The binder, an antibody Fv, covered an arginine-rich surface of an RNase A-like domain-containing protein from Acetobacter, made up of several strands, their neighbouring loops and the end of a helix.

Target sequence: MEAGKEIDLEPLNHLGAGGYVLSNHVALTDERIAYRFTVEKRPAVSCFASAKEAEDVIGRVLHENGHKIDHWLKTARKGAKLEVEGRVSEEGAFIVRATDRERRRARSIQIVIVNEVLNGLVYYIHTFRLY

Starting design: VH: EVQLVQSGAEVKKPGESLKISCKGSGYTFTDHLIGWVRQMPGKGLEWMGFIYPKNSNTNYAPSFQGQVTISADKSISTAYLQWSSLKASDTAMYYCARGGDGGYEGSYGSWGQGTLVTVSS VL: DIQMTQSPSSLSASVGDRVTITCRASQSVELELAWYQQKPGKAPKLLIYAFSTLQSGVPSRFSGSGSGTDFTLTISSLQPEDFATYYCQQNNYFPLTFGQGTKVEIK

All structures and outcomes were computed, not measured, with each swap judged from a prediction of the interface. Binder residues carry HC or LC, for heavy or light chain, and are numbered sequentially along each chain. Unprefixed residues belong to the target. The baseline is the best design at each point.

## Variant 1

LC p.Ala50Lys replaced a small CDR-L2 residue that lay against Arg129. The predicted effect was positive, and this became the baseline. The lysine rested on Tyr131, while LC Glu30 gained a salt bridge to Arg129 and LC Glu32 a hydrogen bond to Tyr131. The long, charged side chain may have helped seat the light chain on these strands.

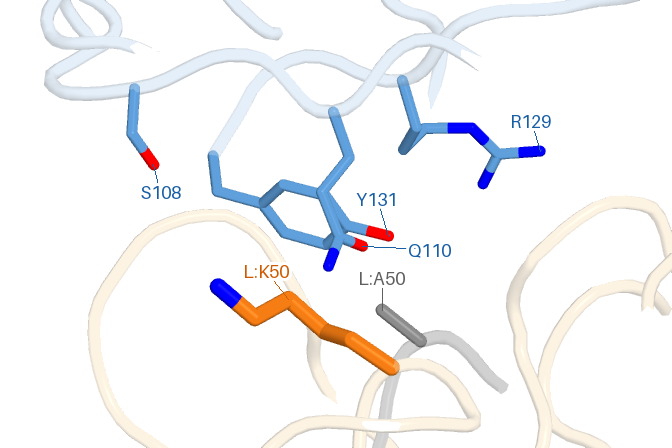
LC p.Ala50Lys near Arg129 and Tyr131, with the old side chain gray, the new one orange and target residues blue. Only one of the repeated predictions is pictured each time, with dashes for its possible hydrogen bonds; the text follows the consensus of the predictions, so the two can differ.

## Variant 2

In HC p.Leu33Gly/HC p.Gly103Arg/LC p.Tyr93Lys, the leucine had contacted Thr99, the glycine had grazed Ala44, Ile95 and Arg97, and the tyrosine had engaged Glu40 and Arg42. The combination was predicted to be severely damaging. No reliable binding geometry emerged. Lost packing and extra positive charge facing a basic surface were both plausible causes.

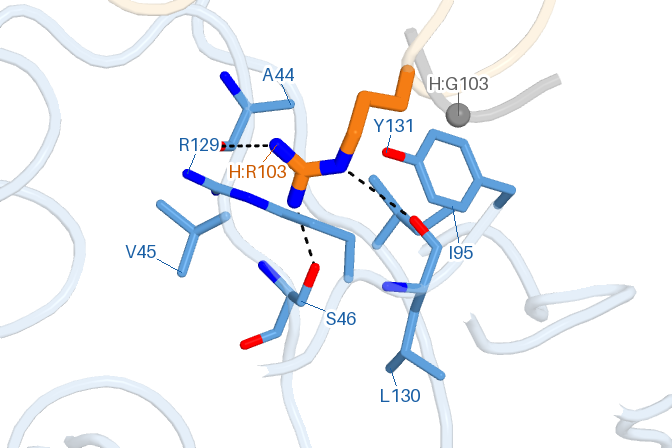
HC p.Gly103Arg with Ala44, Ile95, Arg129 and Tyr131.

## Variant 3

HC p.Glu105Asp/LC p.Glu30Ser/LC p.Asn92Glu altered a heavy-chain salt bridge to Arg97 and two light-chain partners of Arg42 and Arg129. This variant was expected to be a weaker binder. LC Glu92 paired with both arginines, but LC Ser30 offered only hydrogen bonds to Thr127 and Arg129, and the shorter HC Asp105 scarcely reached Arg97. The losses may have outweighed the new pairing.

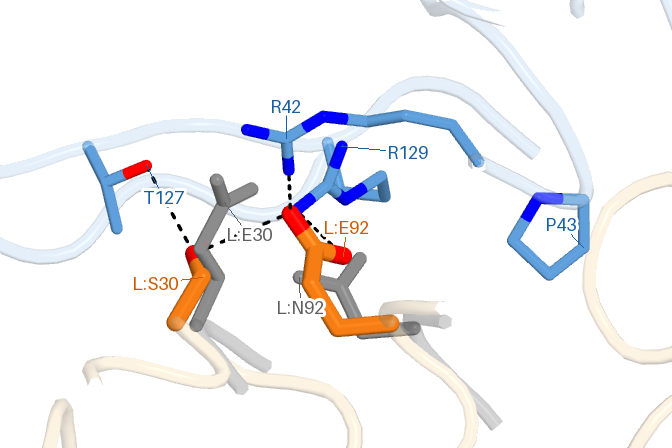
LC p.Glu30Ser/LC p.Asn92Glu with Arg42, Thr127 and Arg129.

## Variant 4

HC p.Tyr52Thr/LC p.Asn92Trp/LC p.Phe94Tyr changed a tyrosine touching Thr99, Asp100 and Arg104, an asparagine hydrogen-bonded to Arg42 and Arg129, and a phenylalanine lying along Lys41 to Pro43. The swaps were predicted to destabilize the complex greatly. The Fv could not be placed with confidence, so lost aromatic contact and crowding by tryptophan remained guesses.

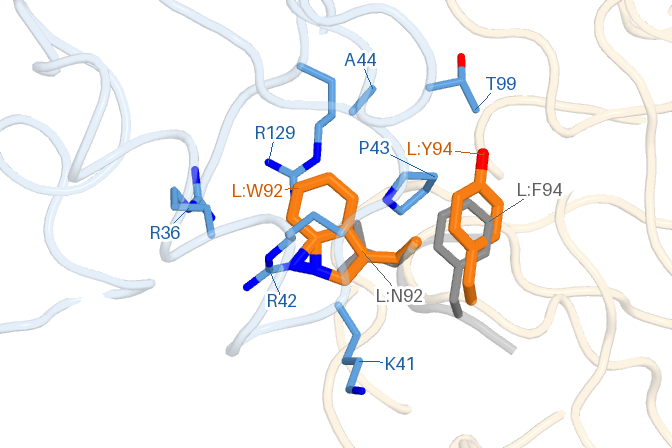
LC p.Asn92Trp/LC p.Phe94Tyr with Lys41, Arg42, Pro43 and Arg129.

## Variant 5

HC p.Gly103Asp/HC p.Glu105Pro/HC p.Gly106Phe reworked CDR-H3, where the glutamate had engaged Arg97 and Thr99 and the glycines had made little contact. The set was predicted to be advantageous and was carried forward. HC Asp103 met Tyr131, HC Pro105 lay against Arg97, and HC Phe106 covered Pro43. Added contact surface and a stiffer loop probably made up for the lost salt bridge.

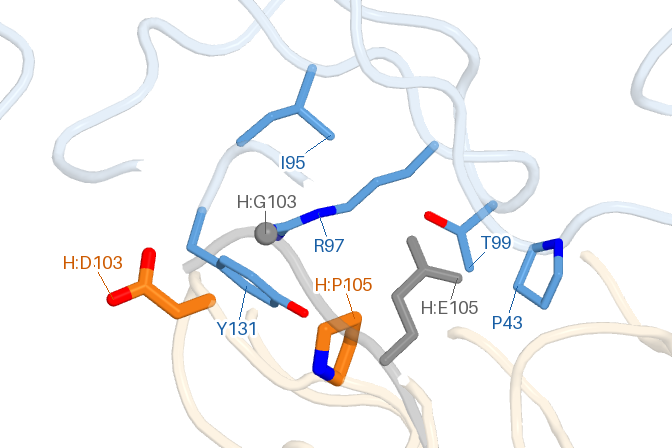
HC p.Gly103Asp/HC p.Glu105Pro with Pro43, Arg97 and Tyr131.

## Variant 6

Before LC p.Lys50Ile/LC p.Ser52Glu, the lysine touched Gln110 and Tyr131, and the serine had no consistent partner. The predicted effect was strongly negative. Isoleucine contacted Arg129 and Tyr131, but LC Glu52 sat near Glu83, and the bonds from LC Glu30 to Arg129 and LC Glu32 to Tyr131 disappeared. Repulsion between the acids may have compounded the loss of lysine.

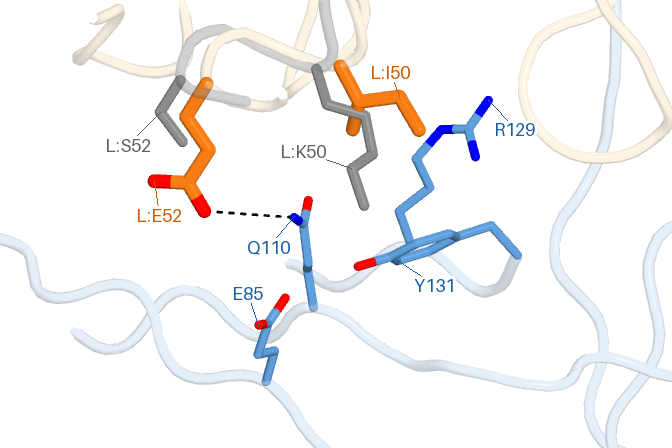
LC p.Lys50Ile/LC p.Ser52Glu with Glu85, Gln110, Arg129 and Tyr131.

## Variant 7

HC p.Asn55Lys/LC p.Lys50Ala/LC p.Phe94Leu replaced an asparagine bonded to the Thr99 backbone, the lysine on Gln110 and Tyr131, and the ring along Lys41 to Pro43. A far weaker binder was expected, and the complex had no dependable arrangement. Undoing the earlier lysine swap likely contributed, although the other two could not be judged separately.

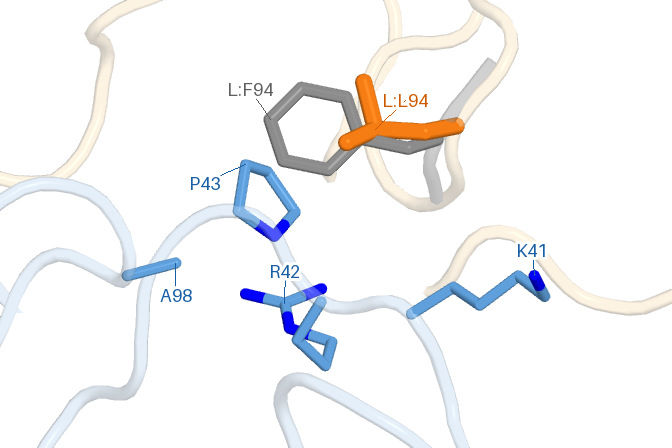
LC p.Phe94Leu with Lys41, Arg42, Pro43 and Ala98.

## Variant 8

LC p.Asn92Glu, now alone, replaced the amide that hydrogen-bonded to Arg42 and Arg129. It was predicted to be tolerated without benefit, and the baseline stood. The glutamate formed salt bridges to both arginines while LC Glu30 lost its own, suggesting that the acids simply traded partners.

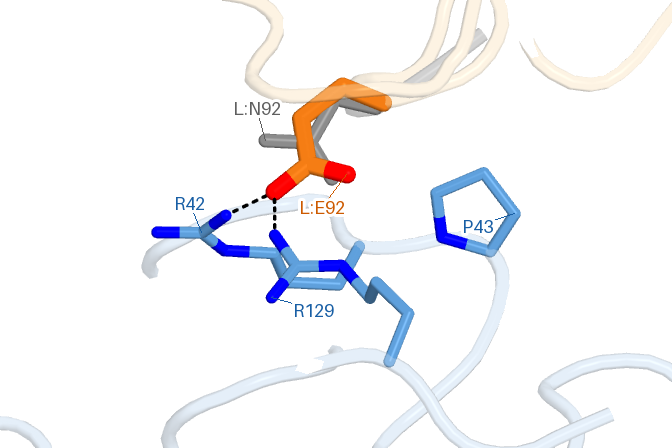
LC p.Asn92Glu with Arg42, Pro43 and Arg129.

## Variant 9

LC p.Lys50Gln put a neutral amide where lysine had rested on Gln110 and Tyr131. The swap was predicted to destabilize the complex. Glutamine kept both contacts and added a hydrogen bond to Gln110, yet LC Glu30 and LC Asn92 lost their bonds to Arg129. Lysine may therefore have mattered through its influence on the surrounding network.

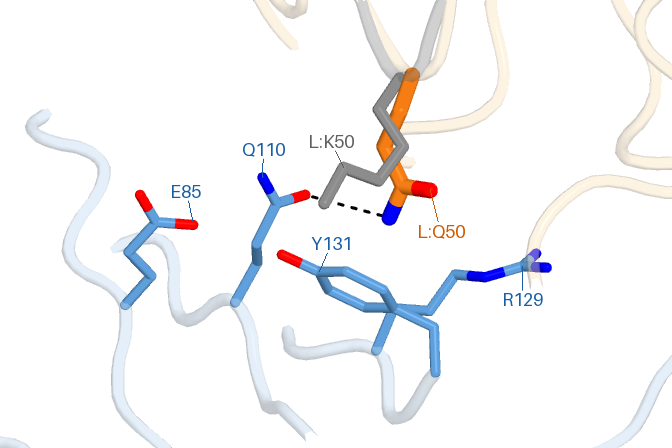
LC p.Lys50Gln with Gln110, Arg129 and Tyr131.

## Variant 10

HC p.Pro105Asn removed the ring lying against Arg97. Predicted binding was essentially unchanged, so proline stayed. Asparagine found no lasting partner, which implied that the proline contact was dispensable.

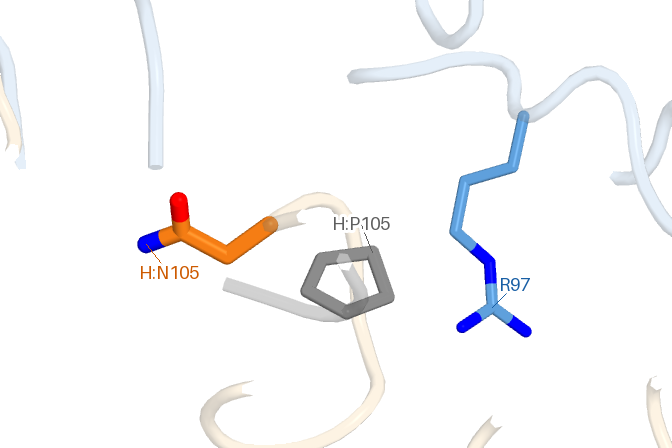
HC p.Pro105Asn with Arg97.

## Variant 11

In HC p.Asn55Arg/LC p.Tyr93Asp, the asparagine had bonded to the Thr99 backbone, and the tyrosine had both leaned on and hydrogen-bonded to Arg42. The pair was predicted to be highly damaging and gave no trustworthy placement. Aspartate may have been a poor substitute for the ring despite its complementary charge, or arginine may have fitted badly beside Thr99.

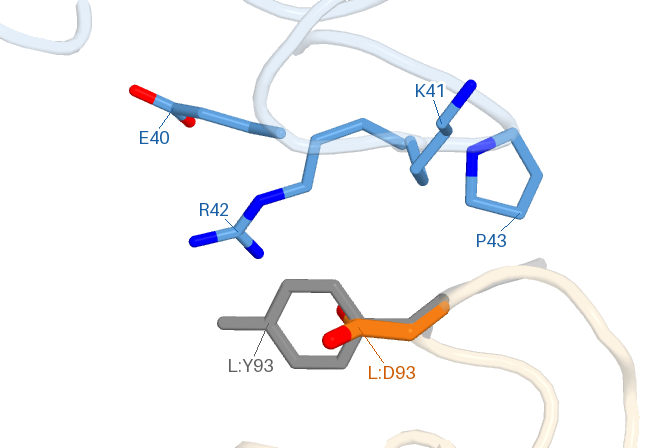
LC p.Tyr93Asp, superimposed on the earlier design's pose, with Glu40, Lys41, Arg42 and Pro43.

## Variant 12

LC p.Asn91His enlarged a CDR-L3 residue that only brushed Pro43. The predicted effect was negative. Histidine remained just as peripheral, and HC Tyr52 gained a hydrogen bond to Arg104, so the contacts did not explain the decline.

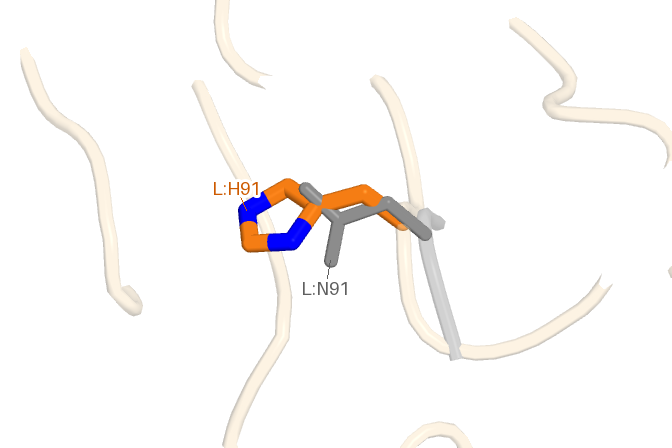
LC p.Asn91His, with no target residue near enough to draw.

## Variant 13

HC p.Leu33Val/HC p.Gly102Glu changed the leucine on Thr99 and a glycine with a backbone hydrogen bond to Arg97. Together they were predicted to stabilize the complex, and both entered the baseline. HC Glu102 kept that bond and added a salt bridge to Arg104, while valine hardly reached Thr99. HC Asp103 also paired with Arg97, and HC Phe106 extended onto Thr99. Better charge matching was a likely explanation, though neither swap was tested alone.

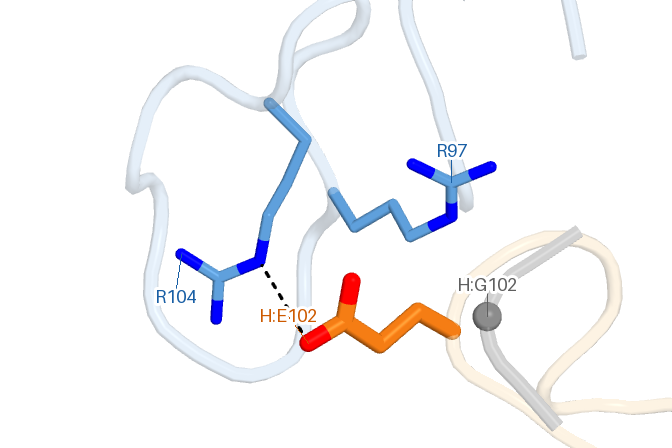
HC p.Gly102Glu with Arg97 and Arg104.

## Variant 14

HC p.Phe106His exchanged the ring spanning Pro43 and Thr99 for a smaller, more polar one. The result was expected to be a weaker binder. Histidine only skimmed those residues, and LC Phe94 lost contact with Ala98, suggesting that this patch preferred a larger hydrophobic face.

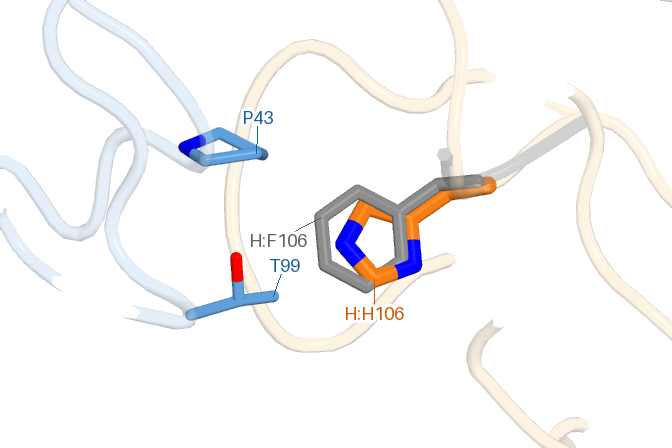
HC p.Phe106His with Pro43 and Thr99.

## Variant 15

HC p.Tyr104Trp/HC p.Pro105Ala/LC p.Lys50Ile replaced a tyrosine that by then had no regular partner, the proline on Arg97 and the lysine on Tyr131. This was predicted to be damaging. Tryptophan stayed unengaged, alanine grazed Arg97, and isoleucine lay on Arg129, while LC Glu32 lost its bond to Tyr131. Given the earlier single swaps, losing lysine was the likeliest cause.

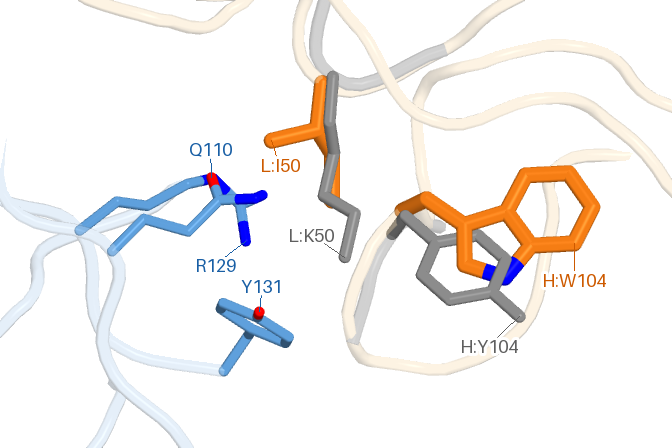
HC p.Tyr104Trp/LC p.Lys50Ile with Gln110, Arg129 and Tyr131.

## Resulting design

Variant 13 was the best overall, carrying HC p.Leu33Val/HC p.Gly102Glu/HC p.Gly103Asp/HC p.Glu105Pro/HC p.Gly106Phe/LC p.Ala50Lys. It was expected to be a much stronger binder than the starting design, with moderate confidence in its modelled interface.

Final design: VH: EVQLVQSGAEVKKPGESLKISCKGSGYTFTDHVIGWVRQMPGKGLEWMGFIYPKNSNTNYAPSFQGQVTISADKSISTAYLQWSSLKASDTAMYYCARGGDEDYPFSYGSWGQGTLVTVSS VL: DIQMTQSPSSLSASVGDRVTITCRASQSVELELAWYQQKPGKAPKLLIYKFSTLQSGVPSRFSGSGSGTDFTLTISSLQPEDFATYYCQQNNYFPLTFGQGTKVEIK

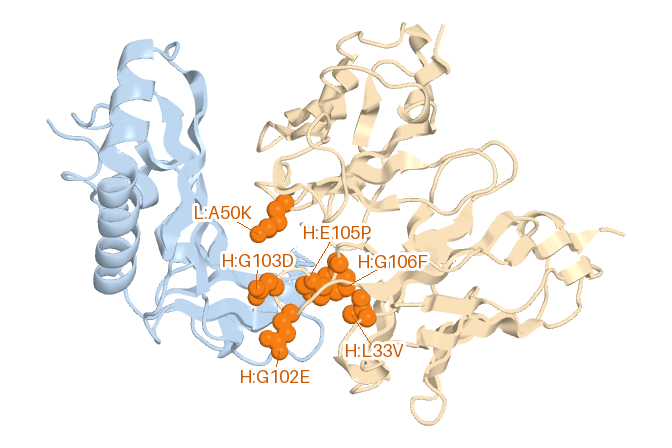
The whole final complex, with the target pale blue, the binder pale orange and side chains that differ from the start as orange spheres.

## What the predictions favored

The predictions favored acids placed against the target's arginines: HC Glu102 at Arg104, HC Asp103 at Arg97 and Arg107, LC Glu30 at Arg42 and Arg129, and LC Glu32 at Arg129. Another acid at LC position 92 added nothing where those arginines were already paired. Charge preference was local, since lysine at LC position 50, against Tyr131, outperformed both alanine and glutamine.

Aromatic side chains covered the loops. Phenylalanine was preferred to histidine at HC position 106, over Pro43 and Thr99. HC Tyr52, LC Tyr93 and LC Phe94 also appeared worth keeping, as did the backbone-binding amide of HC Asn55, although these were changed only in combinations. HC position 105 accepted either proline or asparagine.

The predictions argued against histidine at LC position 91 and, less directly, against an acid beside Glu83, new basic residues facing the target's basic loops, and removal of the aromatic rings that lay on them.